Side-chain replacements in a minibinder against a colicin D domain

An exposed valine near the C-terminal end of the target offers a binder both a greasy side chain to lean on and a backbone group to hydrogen bond with. It belongs to a colicin D C-terminal domain-containing protein from Pseudomonadota, and the binder facing it has 64 residues in three helices. All structures and effects here come from a computer prediction of the interface, and none is measured.

Target sequence: MGLAGGINLYAYAPNPILWTDPLGLSACGVNFNKSQIQKKFKHAEDFGISGSANKQNFEAFEQAMKNHIELPTTVNISGTYRWKQDVIHYFDPKTGLNVMADKSGNFISGWKLSERQIADLVELGNVF

Starting binder: GPKEITRQQLIRIAALAMYKSDKFKNIKEIEKMIRKKLKKRGLHRKYLRVVLPLYLALVRRRRQ

This is the structural model for those sequences.
């Protein structure tokens, strides 16, 4: 196929941008509100930011999550958070890291998902 | 609608396959996992032809 069966992989391997932007309205991207960054700073080590909760490290955490969203391995999954809130999951299967934004593009949270959370995201579209 | 829901499910299976790729010995084991997930979700087996290329594209990007 591409591997053995005569299937043209280029016909089945679309441009990832087309597969990773389900909203189509995010020309402005994700908005990282300052108070939400501070509230969620407890997850910063998952994104490589060590140290105290201060302005420099809040900015570093925000930038790391912005970089995460733009990684070529990050996929956009339309789903839910706690079965209740509709969100976009910016999930990188290389690392298990996930960043969530609501449908208006506002940052909610992000952390490195457990294997159970990844299974739930894939199976159900939901993160607990 | 229904086509978008299906597309999202296919992307999710490819992402899972990529996340677990280090646990599989070869591509046949990955294909088996993909077929199992398609069946579990009630999706036609023909969608292997979509999920497998997505998985391979993700694997290629991981190396960059």

That valine is Val122. At the start, binder helix 1 runs across it and the target's Val75, Ile77, Phe91, Pro93 and Ile118. Helix 2 brings positive charges to target Glu123, and helix 3 reaches target residues including Pro72 and Lys94. Each mutant carries a replacement in the binder and is compared with the parent, the best design up to that point.

Problem: What does R12K do in helix 1?

Solution: It is disfavored by the calculation, and the parent stays. Binder Arg12 lies against target Ile77, Val122 and Gly125 and hydrogen bonds to the Val122 backbone. With lysine, the binder cannot be placed reliably, so its new contacts are unknown. Since the charge is unchanged, arginine's reach and broad, flat tip are probably what matter.

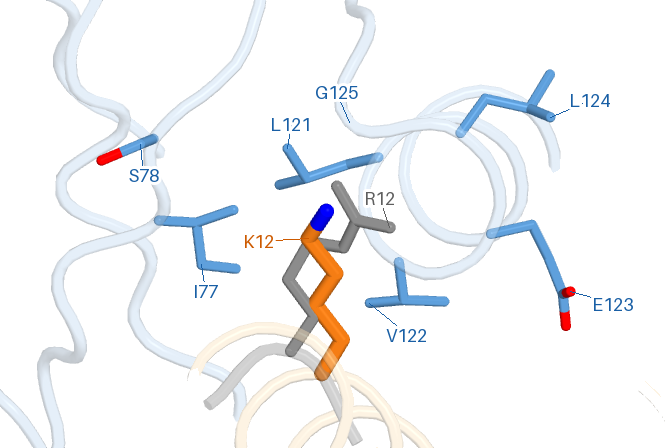
R12K near target Ile77, Val122 and Gly125, with the old side chain in gray, the new one in orange and target residues in blue. Dashes in these pictures mark polar contacts in a single prediction; the text follows the consensus of the predictions, so the two can differ.

Problem: How does R62A, near the end of helix 3, fare?

Solution: It is strongly favored by the calculation and becomes the parent. Like the arginine, Ala62 touches target Lys94 and hydrogen bonds to it through the binder's backbone. Binder Leu58 gains contact with target Thr73, while binder Arg41 stops packing against target Glu123. Alanine plausibly keeps the useful interaction while removing a positive charge from beside a lysine.

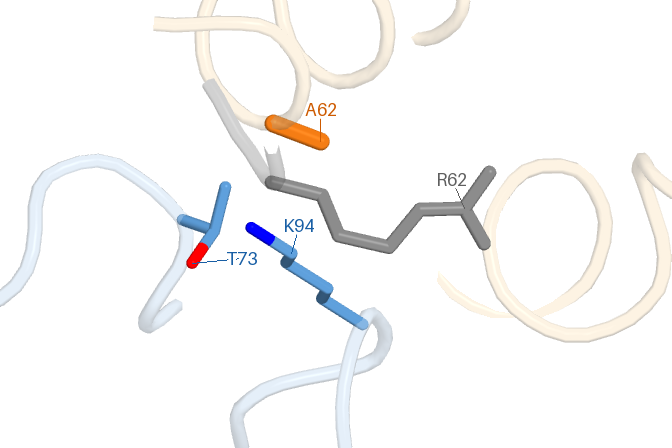
R62A with target Thr73 and Lys94.

Problem: What follows from A57E in helix 3?

Solution: The replacement is predicted to be advantageous and is carried forward. Neither alanine nor glutamate holds a steady contact with the target at this stage. The binder shifts its position, but the contacts do not explain the gain.

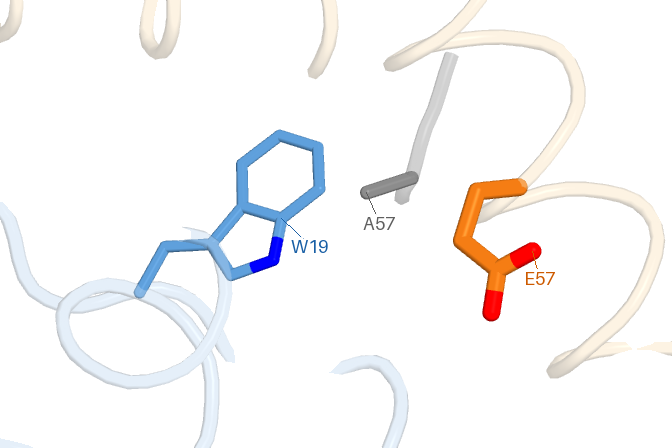
A57E with target Trp19.

Problem: What is the effect of R41M in helix 2?

Solution: The calculation favors it, making this mutant the parent. Arg41 forms a salt bridge with target Glu123 and a hydrogen bond to the Val122 backbone. Met41 gives up both but still rests against those residues. Binder Lys40 now packs against Glu123, and binder Glu57 and Arg61 meet target Trp19. With the binder's Lys37 and Lys40 already supplying charge, a nonpolar neighbor may suit the valine better.

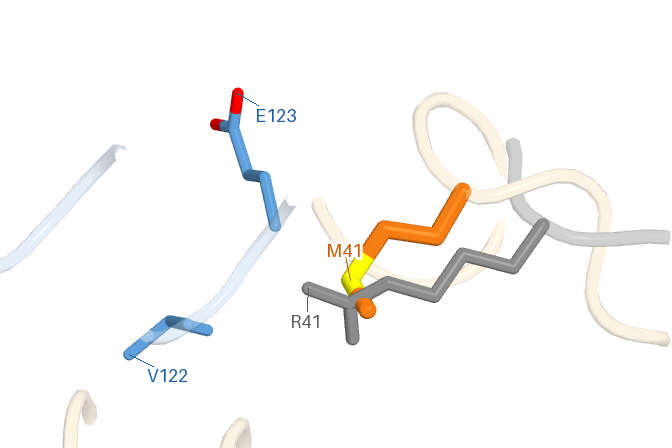
R41M with target Val122 and Glu123.

Problem: How does helix 3 respond to R61Q?

Solution: The change is predicted to be tolerated, with no gain, so Arg61 stays. Glutamine still touches target Pro72 but loses arginine's hydrogen bond to that residue's backbone and its contact with target Trp19. Binder Gln8 picks up target Ile77. The lost interactions appear dispensable, or else compensated.

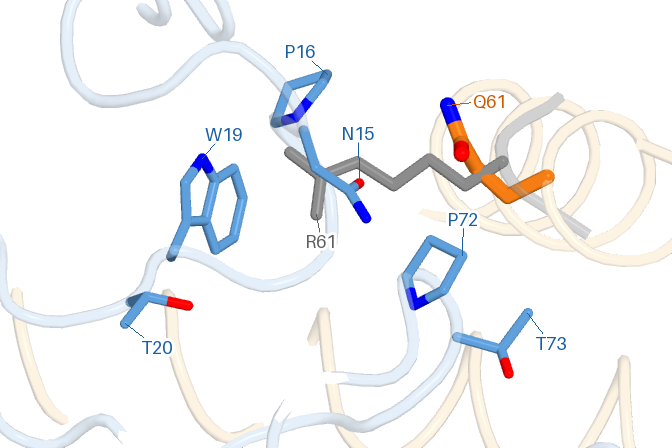
R61Q among target Pro16, Trp19, Pro72 and Thr73.

Problem: What does the charge reversal R7E do in helix 1?

Solution: The calculation is indifferent, and the parent is kept. Arg7 has no steady partner on the target, whereas Glu7 lies against target Pro14. An added contact evidently need not improve a design.

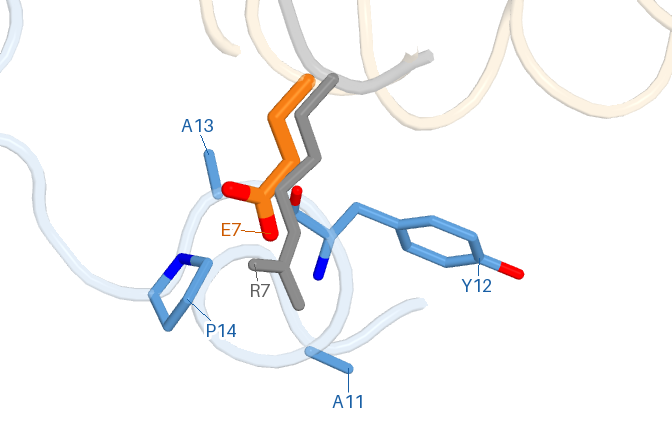
R7E near target Tyr12 and Pro14.

Problem: What happens when A17G removes a methyl group from helix 1?

Solution: It is predicted to be tolerated but is not adopted. Neither residue engages the target steadily. Binder Arg12 gains a hydrogen bond to the target's Leu121 backbone and binder Leu58 reaches target Val75, while binder Leu54, Glu57 and Leu58 leave target Trp19. These changes may offset one another.

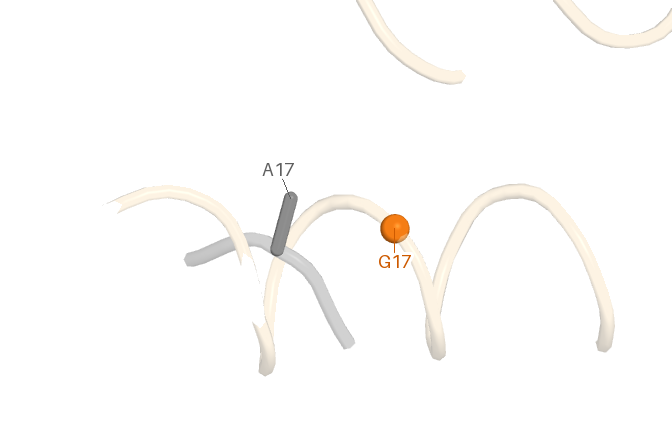
A17G, with no target residue close enough to be drawn.

Problem: How does P2Y, at the start of helix 1, compare with the parent?

Solution: The two come out about level in the calculation, so proline remains. Neither side chain has a lasting target contact. The binder shifts, gaining the bond from its Arg12 to the target's Leu121 backbone and losing the contacts of its Leu54, Glu57 and Leu58 with target Trp19.

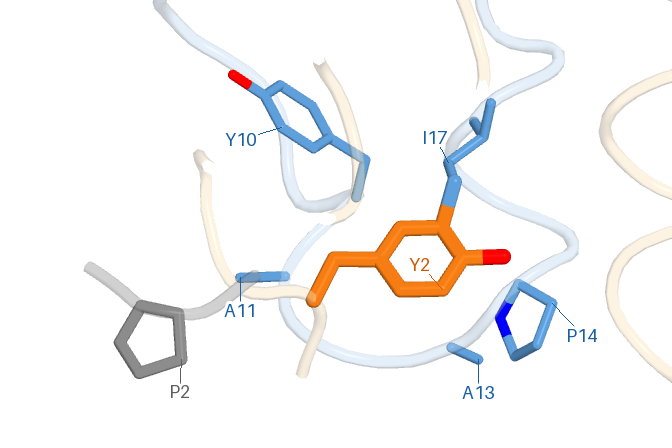
P2Y near target Tyr10, Pro14 and Ile17, with the old binder laid onto the new pose.

Problem: What comes of K39R in helix 2?

Solution: It is predicted to be neutral and is left behind. Both residues are positive, and neither holds on to the target. The binder again moves, taking its Leu54, Glu57 and Leu58 off target Trp19. This suggests that packing on the tryptophan is easily rearranged at little cost.

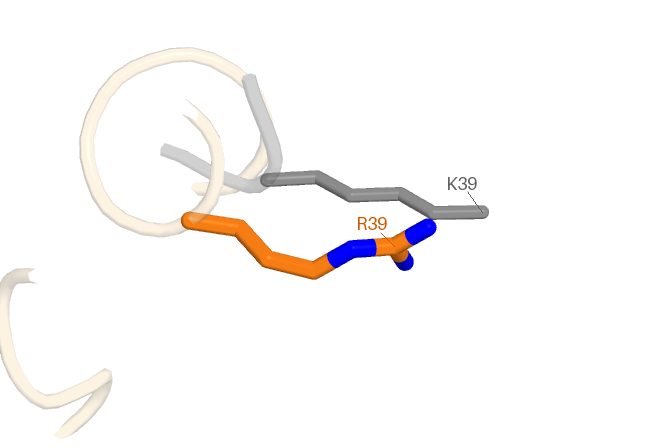
K39R, with no target residue within drawing range.

Problem: What does R63E do at the tip of helix 3?

Solution: The calculation shows no real preference, and the parent stands. Neither arginine nor glutamate makes steady contact with the target. Set beside R62A, this suggests that the benefit of removing an arginine depends on its surroundings more than on the binder's overall charge.

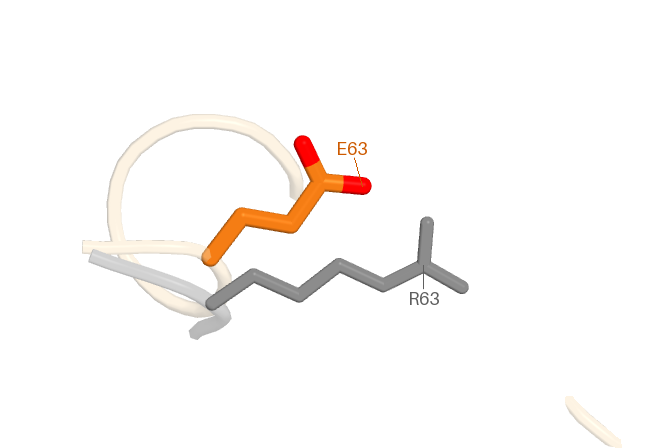
R63E, with no target residue near enough to show.

Problem: How does R61W fare in helix 3?

Solution: It is predicted to be severely damaging and is dropped. Trp61 sits against target Pro16 and Pro72, without arginine's Trp19 contact or its bond to the Pro72 backbone. Binder Glu57 also leaves Trp19, though binder Tyr19 gains a hydrogen bond to target Glu115. Glutamine at position 61 gives up the same arginine interactions harmlessly, so the bulky, rigid ring is the likelier cause.

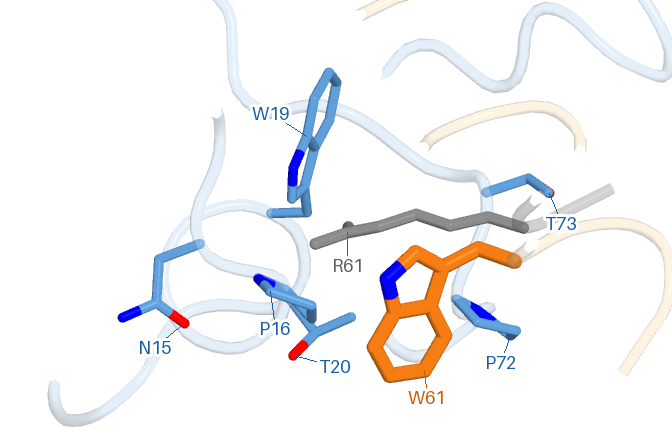
R61W among target Pro16, Trp19, Pro72 and Thr73.

Problem: What is the effect of K23M in helix 1?

Solution: The replacement is predicted to be tolerated, and Lys23 is retained. Its salt bridge with target Glu115 gives way to a glancing touch from methionine, and binder Leu58 loses target Trp19. The charge pair seems to add little, as is common for salt bridges exposed to water.

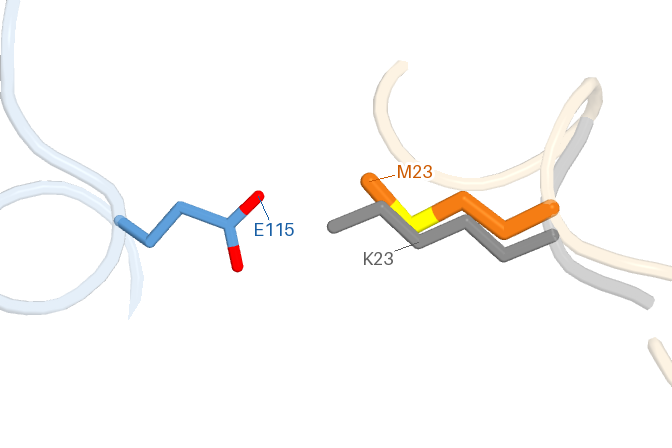
K23M with target Glu115.

Problem: What happens when L54F puts an aromatic ring in helix 3?

Solution: The calculation rates it about equal to the parent, which stays. Leu54 touches target Trp19, and phenylalanine extends to Tyr12, Ala13 and Pro14 as well. As the binder shifts, its Gln8 bonds to the target's Asn76 backbone and meets Ile77, and its Leu10 meets target Tyr12. The contacts do not explain why this wider footprint brings no gain.

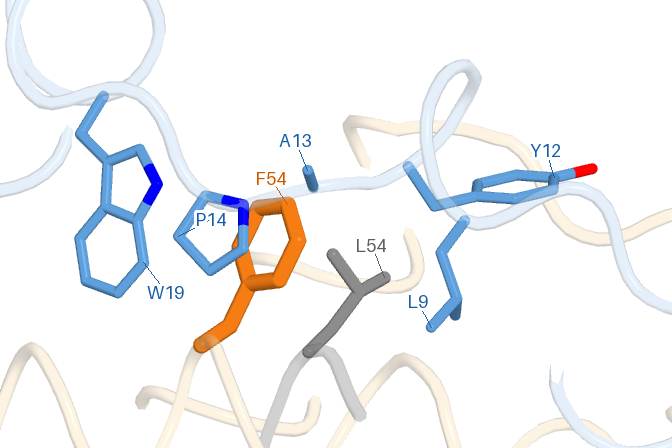
L54F with target Tyr12, Ala13, Pro14 and Trp19.

Problem: How does E57N in helix 3 compare?

Solution: It is predicted to be neutral, so Glu57 stays. Asparagine lacks glutamate's contact with target Trp19, and the shifted binder also withdraws Leu54, Leu58 and Arg61 from that ring. Binder Arg7 meets it instead, and binder Tyr19 hydrogen bonds to target Glu115. The earlier gain at position 57 therefore seems not to require a negative charge.

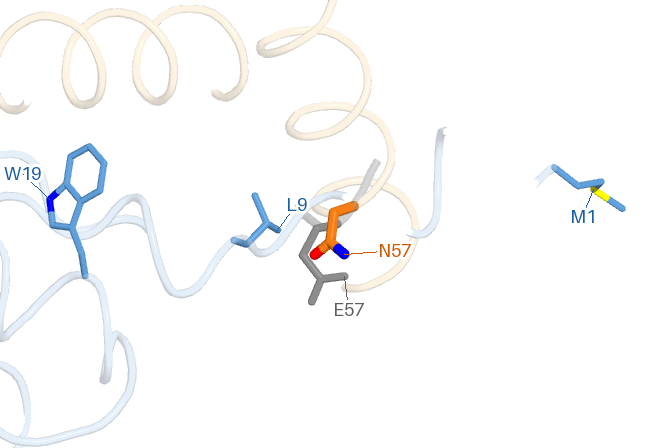
E57N with target Met1, Leu9 and Trp19.

Problem: What does Q8W do in helix 1?

Solution: The mutant is disfavored by the calculation and is set aside. Gln8 only grazes target Asn76, Ile77 and Ser78, and tryptophan merely brushes Pro22 and Asn76. Meanwhile binder Ile11 loses its hold on target Val75. The large ring may disturb that neighboring packing without finding a snug place of its own.

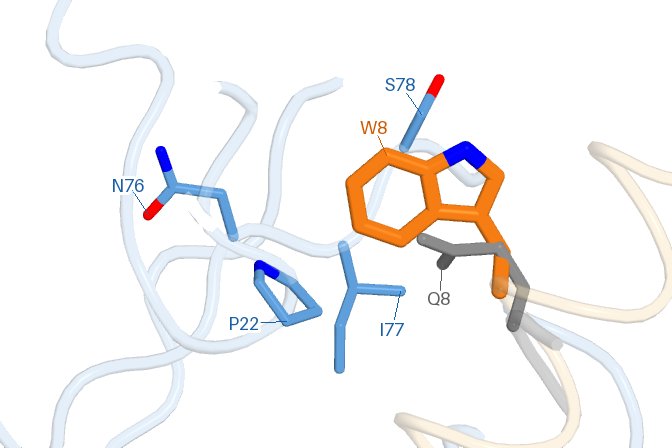
Q8W near target Pro22, Asn76, Ile77 and Ser78.

Problem: What follows from K40H in helix 2?

Solution: It is predicted to be tolerated, and the parent is unchanged. Histidine keeps lysine's packing against target Glu123 but not its salt bridge. Binder Lys37 stops packing against Glu123, while binder Arg12 gains a bond to the target's Leu121 backbone. The Lys40 salt bridge appears to be expendable.

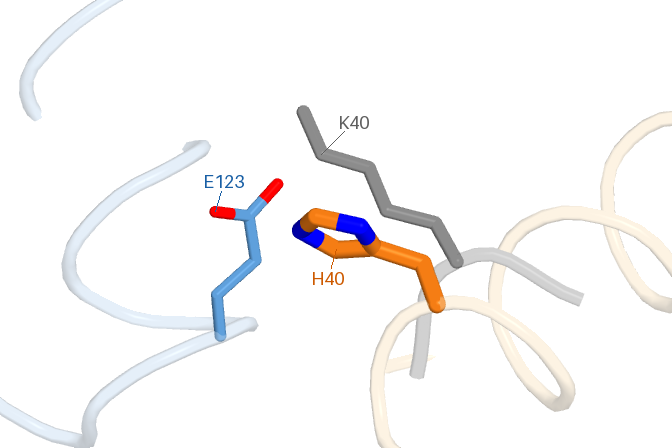
K40H with target Glu123.

The best design overall is R41M+A57E+R62A. The calculation favors it strongly over the start, and its interface is predicted with confidence.

Final binder: GPKEITRQQLIRIAALAMYKSDKFKNIKEIEKMIRKKLKKMGLHRKYLRVVLPLYLELVRRARQ

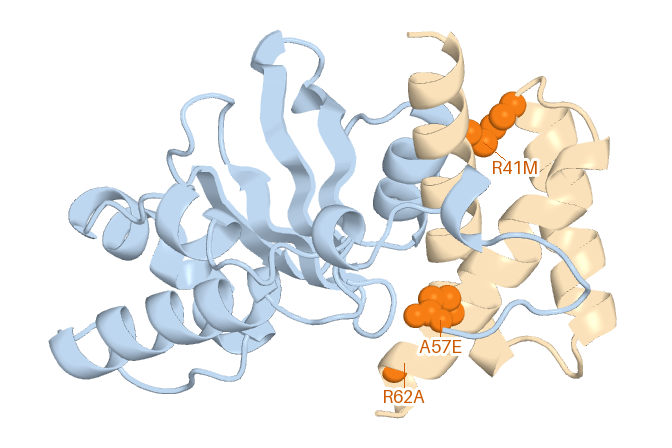
The whole final complex, with the target in pale blue, the binder in pale orange and the side chains that differ from the start as orange spheres.

The predictions favor a binder that lays helix 1 across the target's nonpolar surface. Binder Ile11 covers target Val75, Ala15 meets Phe91 and Pro93, Leu16 meets Val122, Met18 meets Pro93 and Lys94, and Tyr19 spans Pro93, Gly96, Glu115 and Ile118. These binder positions are not varied, so their roles rest on the modelled structure alone. At binder position 12, arginine is preferred to lysine, probably because it both packs against the target and reaches the Val122 backbone.

Around this core, the predictions favor methionine over arginine at binder position 41, beside target Val122, and a small, uncharged alanine at 62, beside target Lys94. Position 57 does well with polar glutamate or asparagine, and 61 with flexible, polar arginine or glutamine. Binder lysines pair with target Glu115 and Glu123, although those at 23 and 40 can each be replaced, and the packing on target Trp19 can vary. The replacements to avoid, as predicted, are lysine at binder position 12, tryptophan at 8 and, above all, tryptophan at 61.